# Nanobody variants against an Agromyces cupin type-2 domain protein

Target, cupin type-2 domain-containing protein from Agromyces: MADATHTVIATDLAALLDALPIEPGAVRSTRIHKGPGASVVRLSMDAGTVMKEHLAQAPLLVSVLDGRVALEVGGERIDLRSGGVIHIGARVPHAVEAINPSHLLLTVGERTPTAPDAAR

Starting binder, a nanobody (VHH): EVQLVESGGGLVEAGGSLRLSCVASGLTFSKYDMAWFRQVPGQEREFVSHIDRTLGLEYYADSVKGRFTISRDNAKNAMYLQMNELKPDDTAVYYCAAVSRYLRNIDLPSNYDFWGQGTQVTVSS

The two are predicted to dock like this:
């Protein structure tokens, strides 16, 4: 187990979606994989919910599995639909609004070694 | 019993820095979102910062963005607030707070289930 060369995180979309259903008025998240080099998080957002401006210590890919979100980053408002993917750098502020009920997959990289104030 | 205990407050001159700590016991820290609020006597508690349990996403009130940094260390059951470029307007009692529910509004004190007793921060001009 600790020496495994690979881990199956999910075999299909239905399993990913069913693991974290949309709840009315809610933003929900759960980590579905934690490994060296990367973590994977499922996020579900009911229509109209907003994750106000925030940032993460590590770079991430935001993938829309199903639905539609508006992402605000770098002064731009970017519309992402099913299959859309955006890369967001470490400590880059962004906000997310679910236009429709939305399922997202977040792939989280390692923290950037040269991020000076991230250390504490 | 859940306990949150703040420390690190004190008196500091404007422009200075302080680091607050909040140590939790009686809960599984990794299952909680954590926040800092502050309160001036006679006023309601004001949102300062929030850090989520899943990704460590950092949220900040506009008045502290760029000056304060929230962090957490799940291994130590601790959350921190590094406060730089302190201003007299930052003078307040600072509280840590915790919640295990998913929140629509992270900036409302009534949404948090557990609170510390507070630590005083005083910034002189």

The structures and the binding outcomes on this page are all computed, the outcomes from a model's own judgement of the interface, and nothing here has been measured; residues are numbered sequentially along each chain as shown.

## CDR2 and the target's 54–57 loop

The first variant is L57F, a replacement in the binder's CDR2. In the starting design, which is the current lead, Leu57 packs against His54 and Ala56 in a target loop. The replacement is predicted to be neutral, so the lead stays as it is. Phe57 keeps both contacts and adds Met51, Leu60 and Leu106 on the target's strands. Meanwhile, the binder's Thr54 loses its hydrogen bond to and packing on target Ser29. The larger aromatic ring probably gains hydrophobic contact, with the loss at Thr54 as a possible offset.

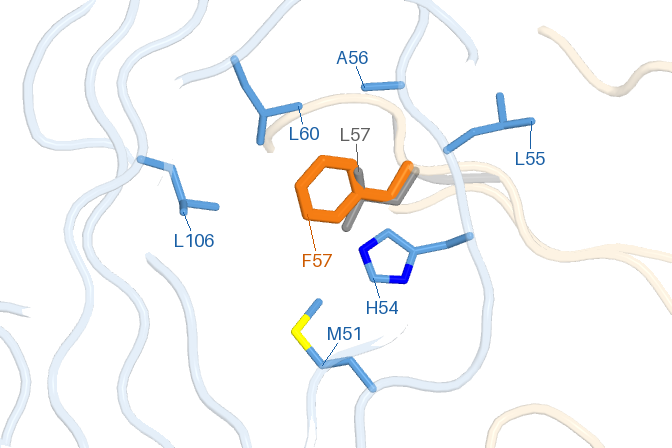
Close-up of L57F, with the old side chain in gray, the new one in orange and target residues including Met51, His54, Ala56, Leu60 and Leu106 in blue. The close-ups each come from a single predicted structure, whose polar contacts are dashed; the description keeps to bonds found in a majority of the models.

E58S changes the next CDR2 residue. In the current lead, Glu58 pairs backbone to backbone with target Leu55 and packs on it, hydrogen-bonds to Gln57 and forms a salt bridge with Arg91. Predicted affinity decreases sharply, and the lead is kept. The model cannot place Ser58 with any confidence, so there are no new contacts to read. Serine is shorter and uncharged, so it likely cannot stand in for the glutamate side chain.

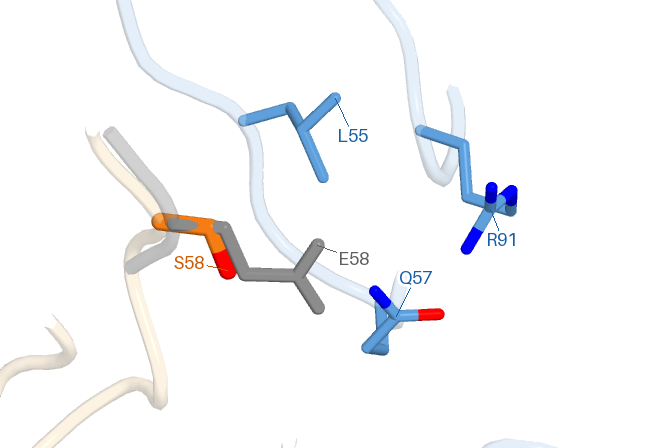
Close-up of E58S with target residues Leu55, Gln57 and Arg91.

E58D tests the same position with a shorter acid. The residue being replaced is again Glu58, with its backbone pairing to Leu55, its hydrogen bond to Gln57 and its salt bridge to Arg91. This variant is predicted to be strongly deleterious, and the lead does not change. Once more the model gives no reliable placement. Aspartate keeps the negative charge, so charge alone does not appear to be enough; the shorter reach is a plausible cause.

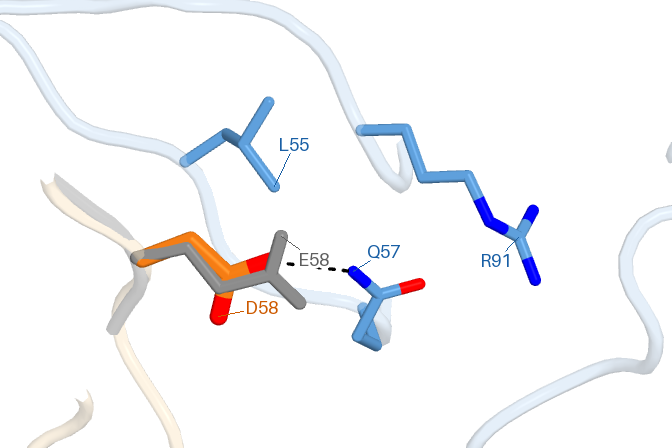
Close-up of E58D with target residues Leu55, Gln57 and Arg91.

L57Q/Y59W makes two CDR2 replacements at once. Leu57 packs on target His54 and Ala56, while Tyr59 packs on Lys52 and His54. Predicted affinity is far lower, and the current lead stands. Gln57 packs on His54 and hydrogen-bonds to it but no longer touches Ala56. Trp59 packs on His54, and its side chain hydrogen-bonds to the backbone of Lys52. The whole pose shifts, and two salt bridges disappear: Glu58 to Arg91 and Asp107 to Lys52. A polar glutamine may suit the Ala56 side poorly, but the pair cannot be separated.

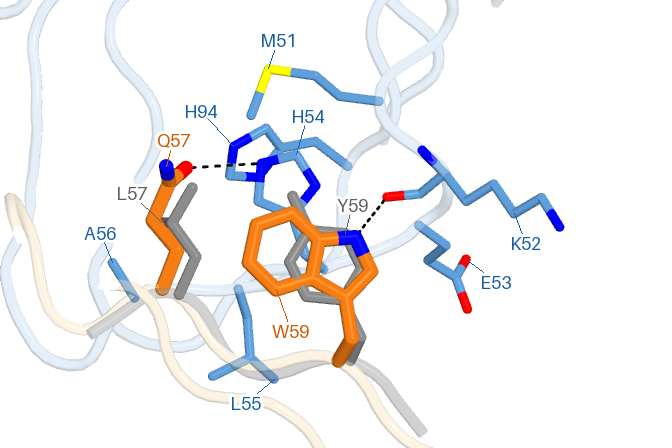
Close-up of L57Q and Y59W with target residues including Lys52, His54 and Ala56.

E58R returns to position 58 and reverses its charge. Glu58 still has the contacts described above, including the salt bridge with target Arg91. The replacement is predicted to be strongly deleterious, and the lead is retained. No trustworthy pose emerges for Arg58. A positive side chain in place of one that pairs with an arginine would be expected to meet repulsion.

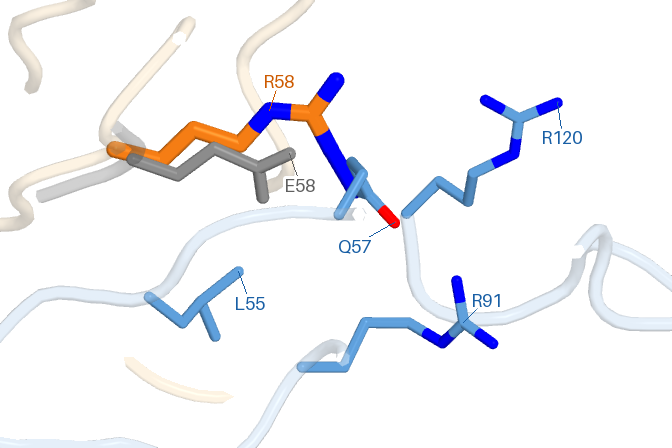
Close-up of E58R with target residues Leu55, Gln57, Arg91 and Arg120.

## Position 54 and the strand around Ser29

T54S is a small trim in CDR2. Thr54 hydrogen-bonds to target Ser29, packs on Ser29, Thr30 and Val41, and makes a backbone hydrogen bond to Arg31. Predicted affinity decreases, and the current lead is unchanged. Ser54 keeps only the backbone hydrogen bond to Arg31. Serine lacks threonine's methyl group, which probably accounts for at least some of the lost packing.

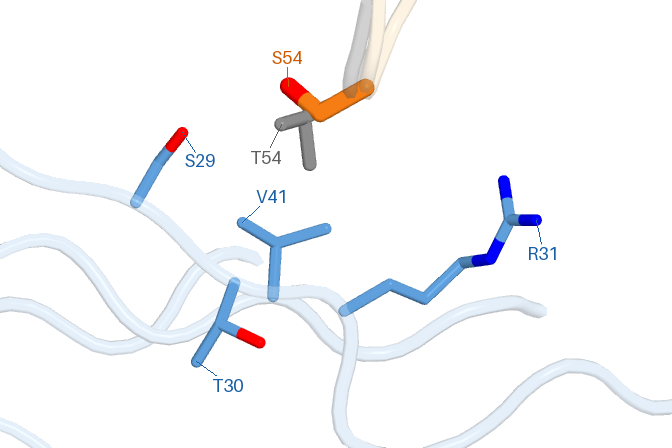
Close-up of T54S with target residues Ser29, Thr30, Arg31 and Val41.

T54I/L57E changes positions 54 and 57 together. Thr54 sits on the strand residues Ser29 and Thr30 and on Val41; Leu57 packs on His54 and Ala56. Predicted affinity is far lower for this variant, so the lead remains the starting design. Neither new side chain is placed with confidence. Glutamate brings a charge to a spot where leucine makes nonpolar contact, a likely problem, though the share due to Ile54 is unknown.

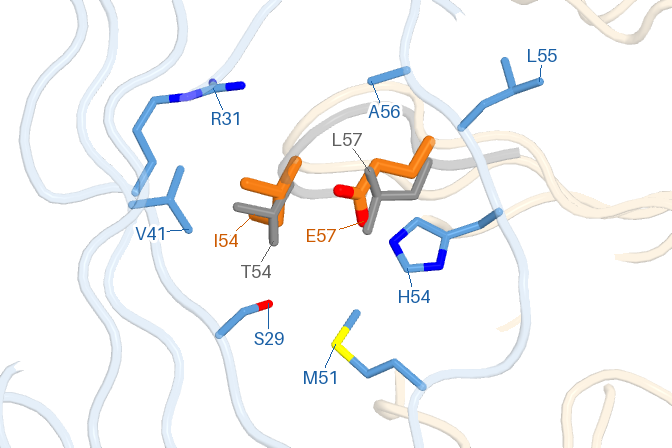
Close-up of T54I and L57E with target residues including Ser29, Val41, His54 and Ala56.

T54M/L57F again changes both positions in the starting design. Thr54 contributes its hydrogen bond to Ser29 and packing on Ser29, Thr30 and Val41, and Leu57 its packing on His54 and Ala56. The pair is predicted to be beneficial and becomes the current lead, so both replacements are carried forward. Met54 packs on Ser29, Thr30 and Arg31 and keeps the backbone hydrogen bond to Arg31, while Phe57 reaches Met51, His54, Ala56 and Leu106. Elsewhere, the binder's Leu55 gains contact with Leu106, and Tyr102 gains Val27 but loses a hydrogen bond to the backbone of Ser29. Since L57F alone is neutral, the longer, nonpolar methionine probably matters, either by itself or in combination with Phe57.

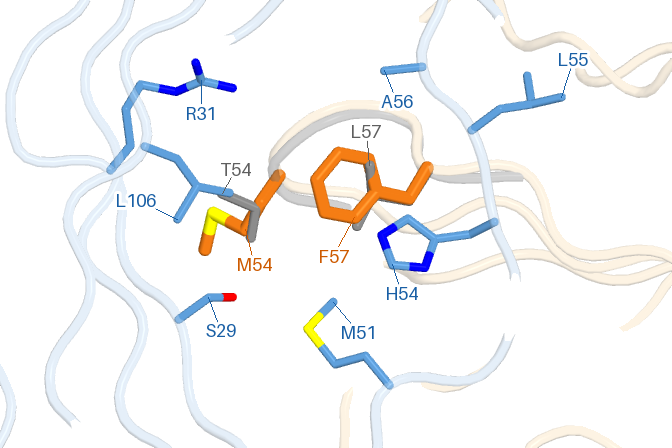
Close-up of T54M and L57F with target residues including Ser29, Arg31, Met51, His54, Ala56 and Leu106.

## The aromatic site at 57 and its neighbours

F57W/Y102F pairs a CDR2 replacement with one in CDR3. In the new lead, Phe57 packs on Met51, His54, Ala56 and Leu106. Tyr102 packs on Val27, and its side chain hydrogen-bonds to that residue's backbone. Predicted affinity is lower, and the lead holds. Trp57 touches the same four residues as phenylalanine did, but Phe102 has only slight contact with Val27, and the binder's Leu55 loses Leu106. Phenylalanine has no hydroxyl, which explains the missing hydrogen bond; whether that or the bulkier tryptophan drives the result is unresolved.

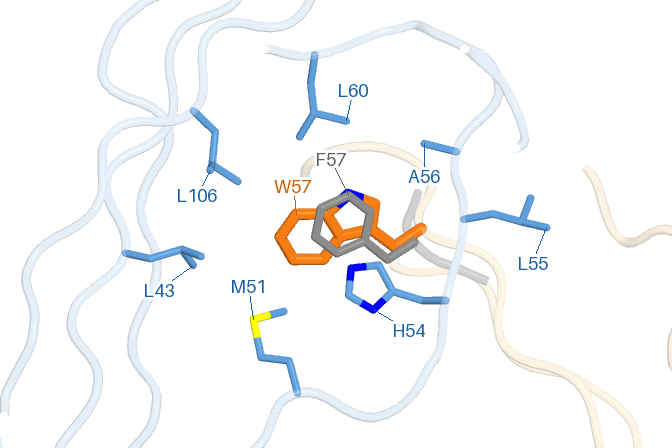
Close-up of F57W with target residues including Met51, His54, Ala56, Leu60 and Leu106.

F57Y tests position 57 alone. Phe57 packs on Met51, His54, Ala56 and Leu106 of the target. The replacement is predicted to be strongly deleterious, leaving the current lead in place. Tyr57 still packs on Met51, His54 and Ala56 but loses Leu106. The two side chains differ only by a hydroxyl, so the likely reason is that a polar group is unwelcome in this largely hydrophobic site.

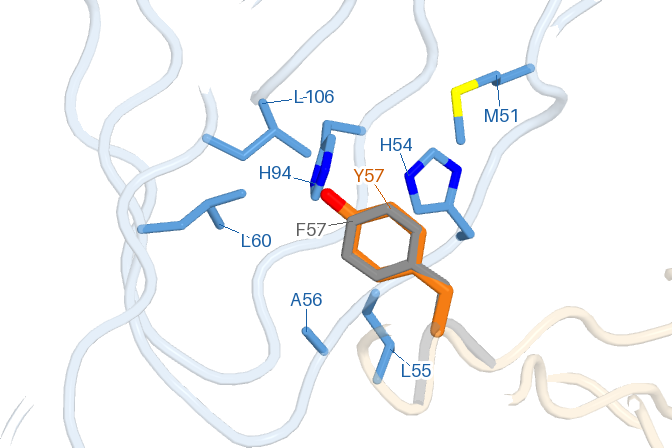
Close-up of F57Y with target residues including Met51, His54, Ala56, Leu60 and Leu106.

E58R appears again, now in the lead that carries Met54 and Phe57. Here Glu58 pairs backbone to backbone with Leu55, packs on it and holds the salt bridge with Arg91. Predicted affinity falls far below that of the lead, which is kept. As in the starting design, the model finds no dependable pose. The improved surroundings do not rescue the charge reversal, consistent with a poor fit for a positive side chain here.

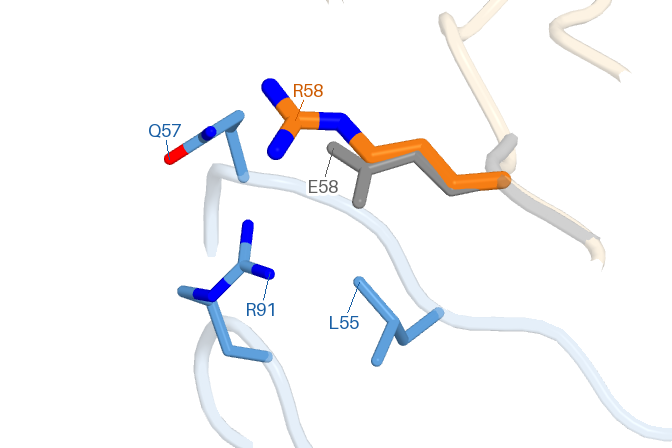
Close-up of E58R, the variant laid onto the earlier design's pose, with target residues Leu55, Gln57 and Arg91.

## Position 55 and the Val41, Leu106 and Val108 strands

L55I exchanges one hydrophobic CDR2 side chain for its isomer. Leu55 packs on three strand residues of the target: Val41, Leu106 and Val108. Predicted affinity increases, and this variant becomes the current lead, carrying Ile55 along with Met54 and Phe57. Ile55 touches the same three residues. Phe57 gains Leu60, while Glu58 loses its salt bridge with Arg91. Isoleucine's branched shape may fit the site better, although the contacts explain the gain only weakly.

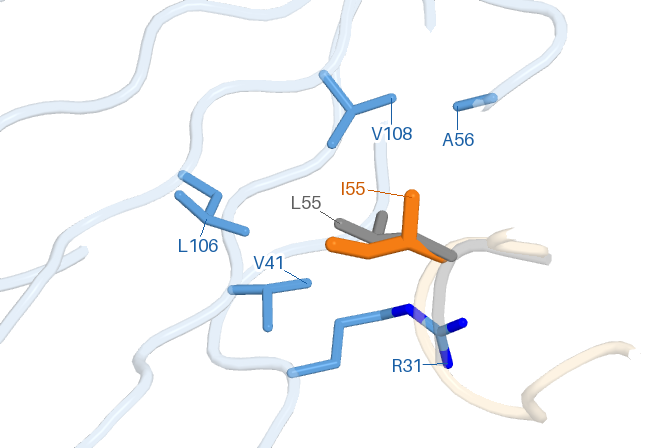
Close-up of L55I with target residues including Val41, Leu106 and Val108.

I55A/F57Y changes two neighbouring hydrophobic positions. Ile55 packs on Val41, Leu106 and Val108, and Phe57 on Met51, His54, Ala56, Leu60 and Leu106. The pair is predicted to be strongly deleterious, and the lead is unaltered. Neither residue receives a confident placement. Alanine is much smaller and would be expected to fill less of the site, but F57Y is already damaging by itself in the previous lead, so the effect of I55A remains open.

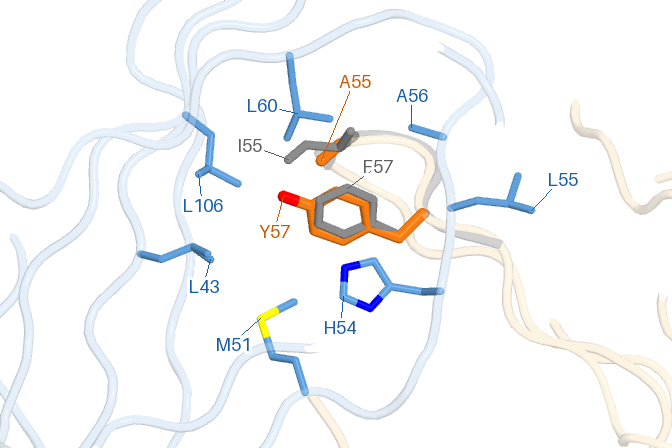
Close-up of I55A and F57Y, the variant laid onto the earlier design's pose, with target residues including Met51, His54, Ala56, Leu60 and Leu106.

I55V/Y59N trims position 55 and replaces an aromatic residue further along CDR2. Ile55 has its three strand contacts; Tyr59 packs on Glu53 and His54 in a target loop. Predicted affinity decreases, and the current lead stays. Val55 keeps Val41 and Val108 but loses Leu106. Asn59 hydrogen-bonds through its side chain to the backbone of Glu53 and no longer packs on the loop. Both new side chains are smaller, so reduced packing is a reasonable explanation, with the two contributions unseparated.

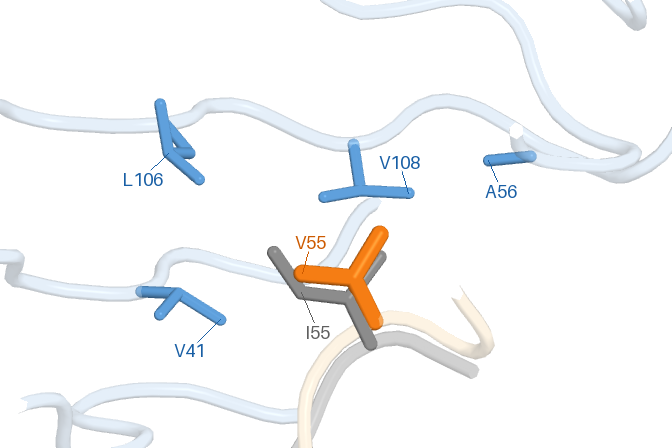
Close-up of I55V with target residues Val41, Ala56, Leu106 and Val108.

## Positions 58 and 59 along the target loop

E58P puts a proline into CDR2. In the current lead, Glu58 pairs backbone to backbone with Leu55, packs on Leu55 and Gln57, and hydrogen-bonds to Gln57. Predicted affinity is far lower, and the lead is retained. The binder adopts a different pose, in which Pro58 packs on target Arg31 instead. Proline's rigid ring restricts the backbone, which is probably incompatible with the pairing to Leu55.

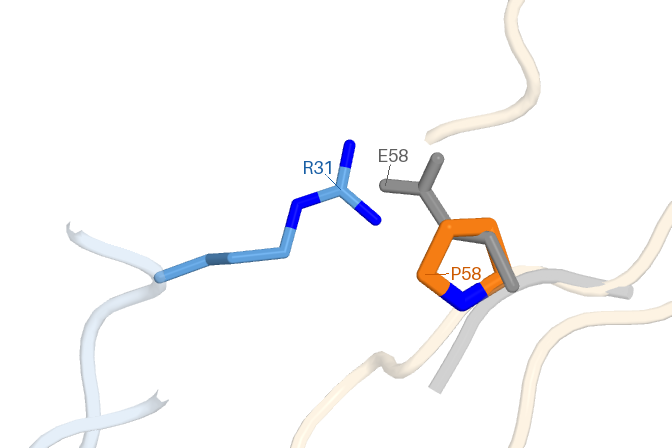
Close-up of E58P, the old binder laid onto the new pose, with target residue Arg31.

E58Y/R104S combines a CDR2 replacement with one in CDR3. Glu58 has the contacts just described, whereas Arg104 makes only marginal contact with target Gly25. The variant is predicted to be strongly deleterious, so the lead does not move. Yet Tyr58 reproduces all the listed contacts of Glu58, and Ser104 gains packing on Val27 and a side-chain hydrogen bond to the backbone of Gly25. Ile55 loses Leu106, and Tyr102 loses Val27. These modest losses do not explain so large a drop, and the two replacements cannot be told apart.

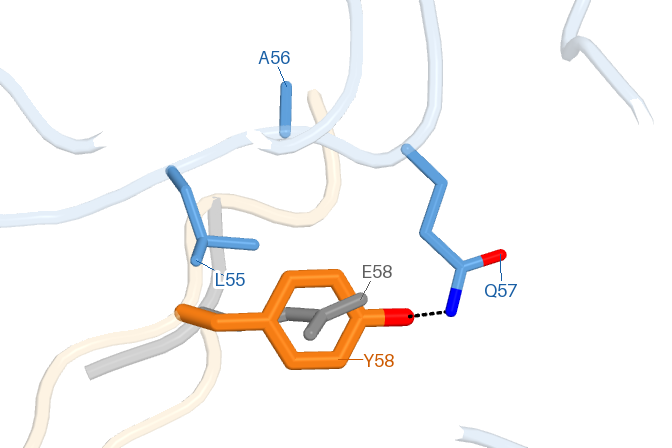
Close-up of E58Y with target residues Leu55, Ala56 and Gln57.

Y59L removes the aromatic ring at position 59. Tyr59 packs on Glu53 and His54 in the target loop. Predicted affinity decreases greatly, and the current lead remains. Leu59 still packs on His54 but loses Glu53. Leucine is hydrophobic but not aromatic, so the site probably depends on the broader tyrosine ring, its hydroxyl, or both.

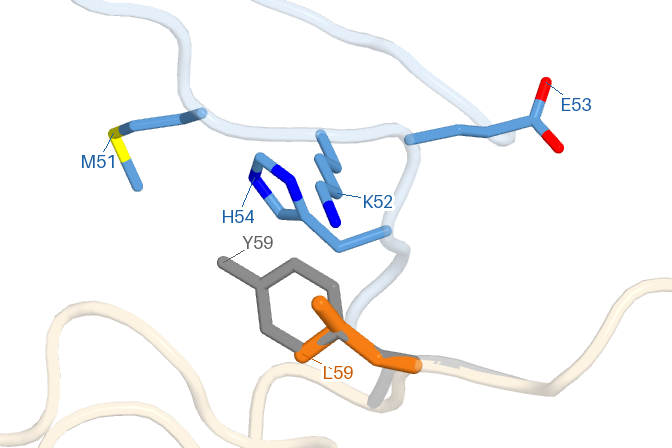
Close-up of Y59L with target residues Met51, Lys52, Glu53 and His54.

## CDR3 beside Arg28 and Ser29

Y102D replaces a large aromatic residue in CDR3 with a small acid. Tyr102 packs on Ala26 and Val27, and its side chain hydrogen-bonds to the backbone of Val27. The replacement is predicted to be beneficial, and the variant becomes the current lead. Asp102 leaves those residues and packs on Arg28 and Ser29, with hydrogen bonds to both the backbone and the side chain of Ser29. A compact, negatively charged side chain plausibly suits this polar, positively charged patch better than tyrosine does.

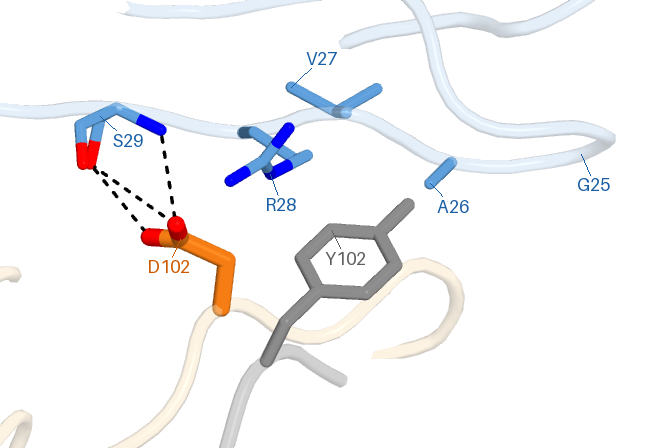
Close-up of Y102D with target residues Gly25, Ala26, Val27, Arg28 and Ser29.

## The final interface

The best design carries T54M, L55I, L57F and Y102D. Its predicted affinity is far higher than that of the starting nanobody, and the model places its interface with confidence.

Final design: EVQLVESGGGLVEAGGSLRLSCVASGLTFSKYDMAWFRQVPGQEREFVSHIDRMIGFEYYADSVKGRFTISRDNAKNAMYLQMNELKPDDTAVYYCAAVSRDLRNIDLPSNYDFWGQGTQVTVSS

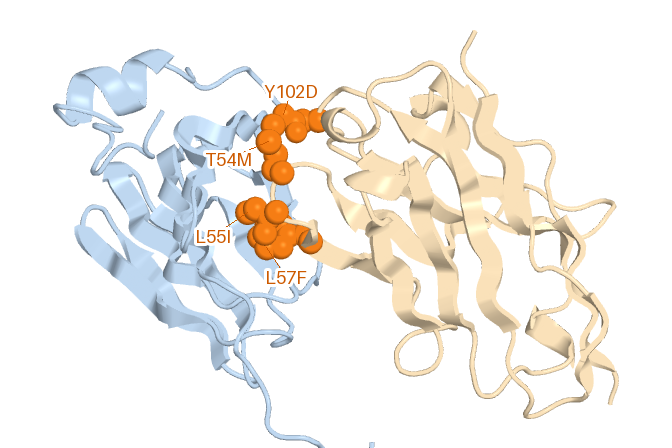
The whole final complex, with the target in pale blue, the binder in pale orange and the side chains that differ from the start as orange spheres.

## What this target wants from a binder

The predictions favor a CDR2 that lays hydrophobic side chains over the target's strands and keeps one well-placed acid at the loop. At position 57, phenylalanine covers Met51, His54, Ala56, Leu60 and Leu106. Leucine performs about equally in the starting design, but tyrosine is strongly disfavored. Glutamine, glutamate and tryptophan also appear only in weaker designs, each alongside another replacement.

At position 55, isoleucine is preferred over leucine against Val41, Leu106 and Val108. The smaller valine and alanine are doubtful, since neither is tested alone. At position 54, methionine is the favored choice near Ser29 and Arg31, though it is seen only with a changed position 57. Serine is too little there, and isoleucine is not isolated.

Position 58 calls for glutamate. Serine, aspartate, arginine and proline all cost a great deal, and tyrosine fails in a pair. The salt bridge to Arg91 is absent from the final design, so it is not clearly the reason. Position 59 favors tyrosine over leucine for packing on Lys52 and His54; tryptophan and asparagine are tested only in combination.

In CDR3, aspartate at 102 suits Arg28 and Ser29 better than tyrosine. Two salt bridges complete the final interface, Lys65 to target Glu53 and Asp107 to target Lys52. Neither residue is varied, so keeping them is a sensible default rather than a tested rule. Above all, the predictions advise against polar groups at 57 and against any tested substitute for Glu58.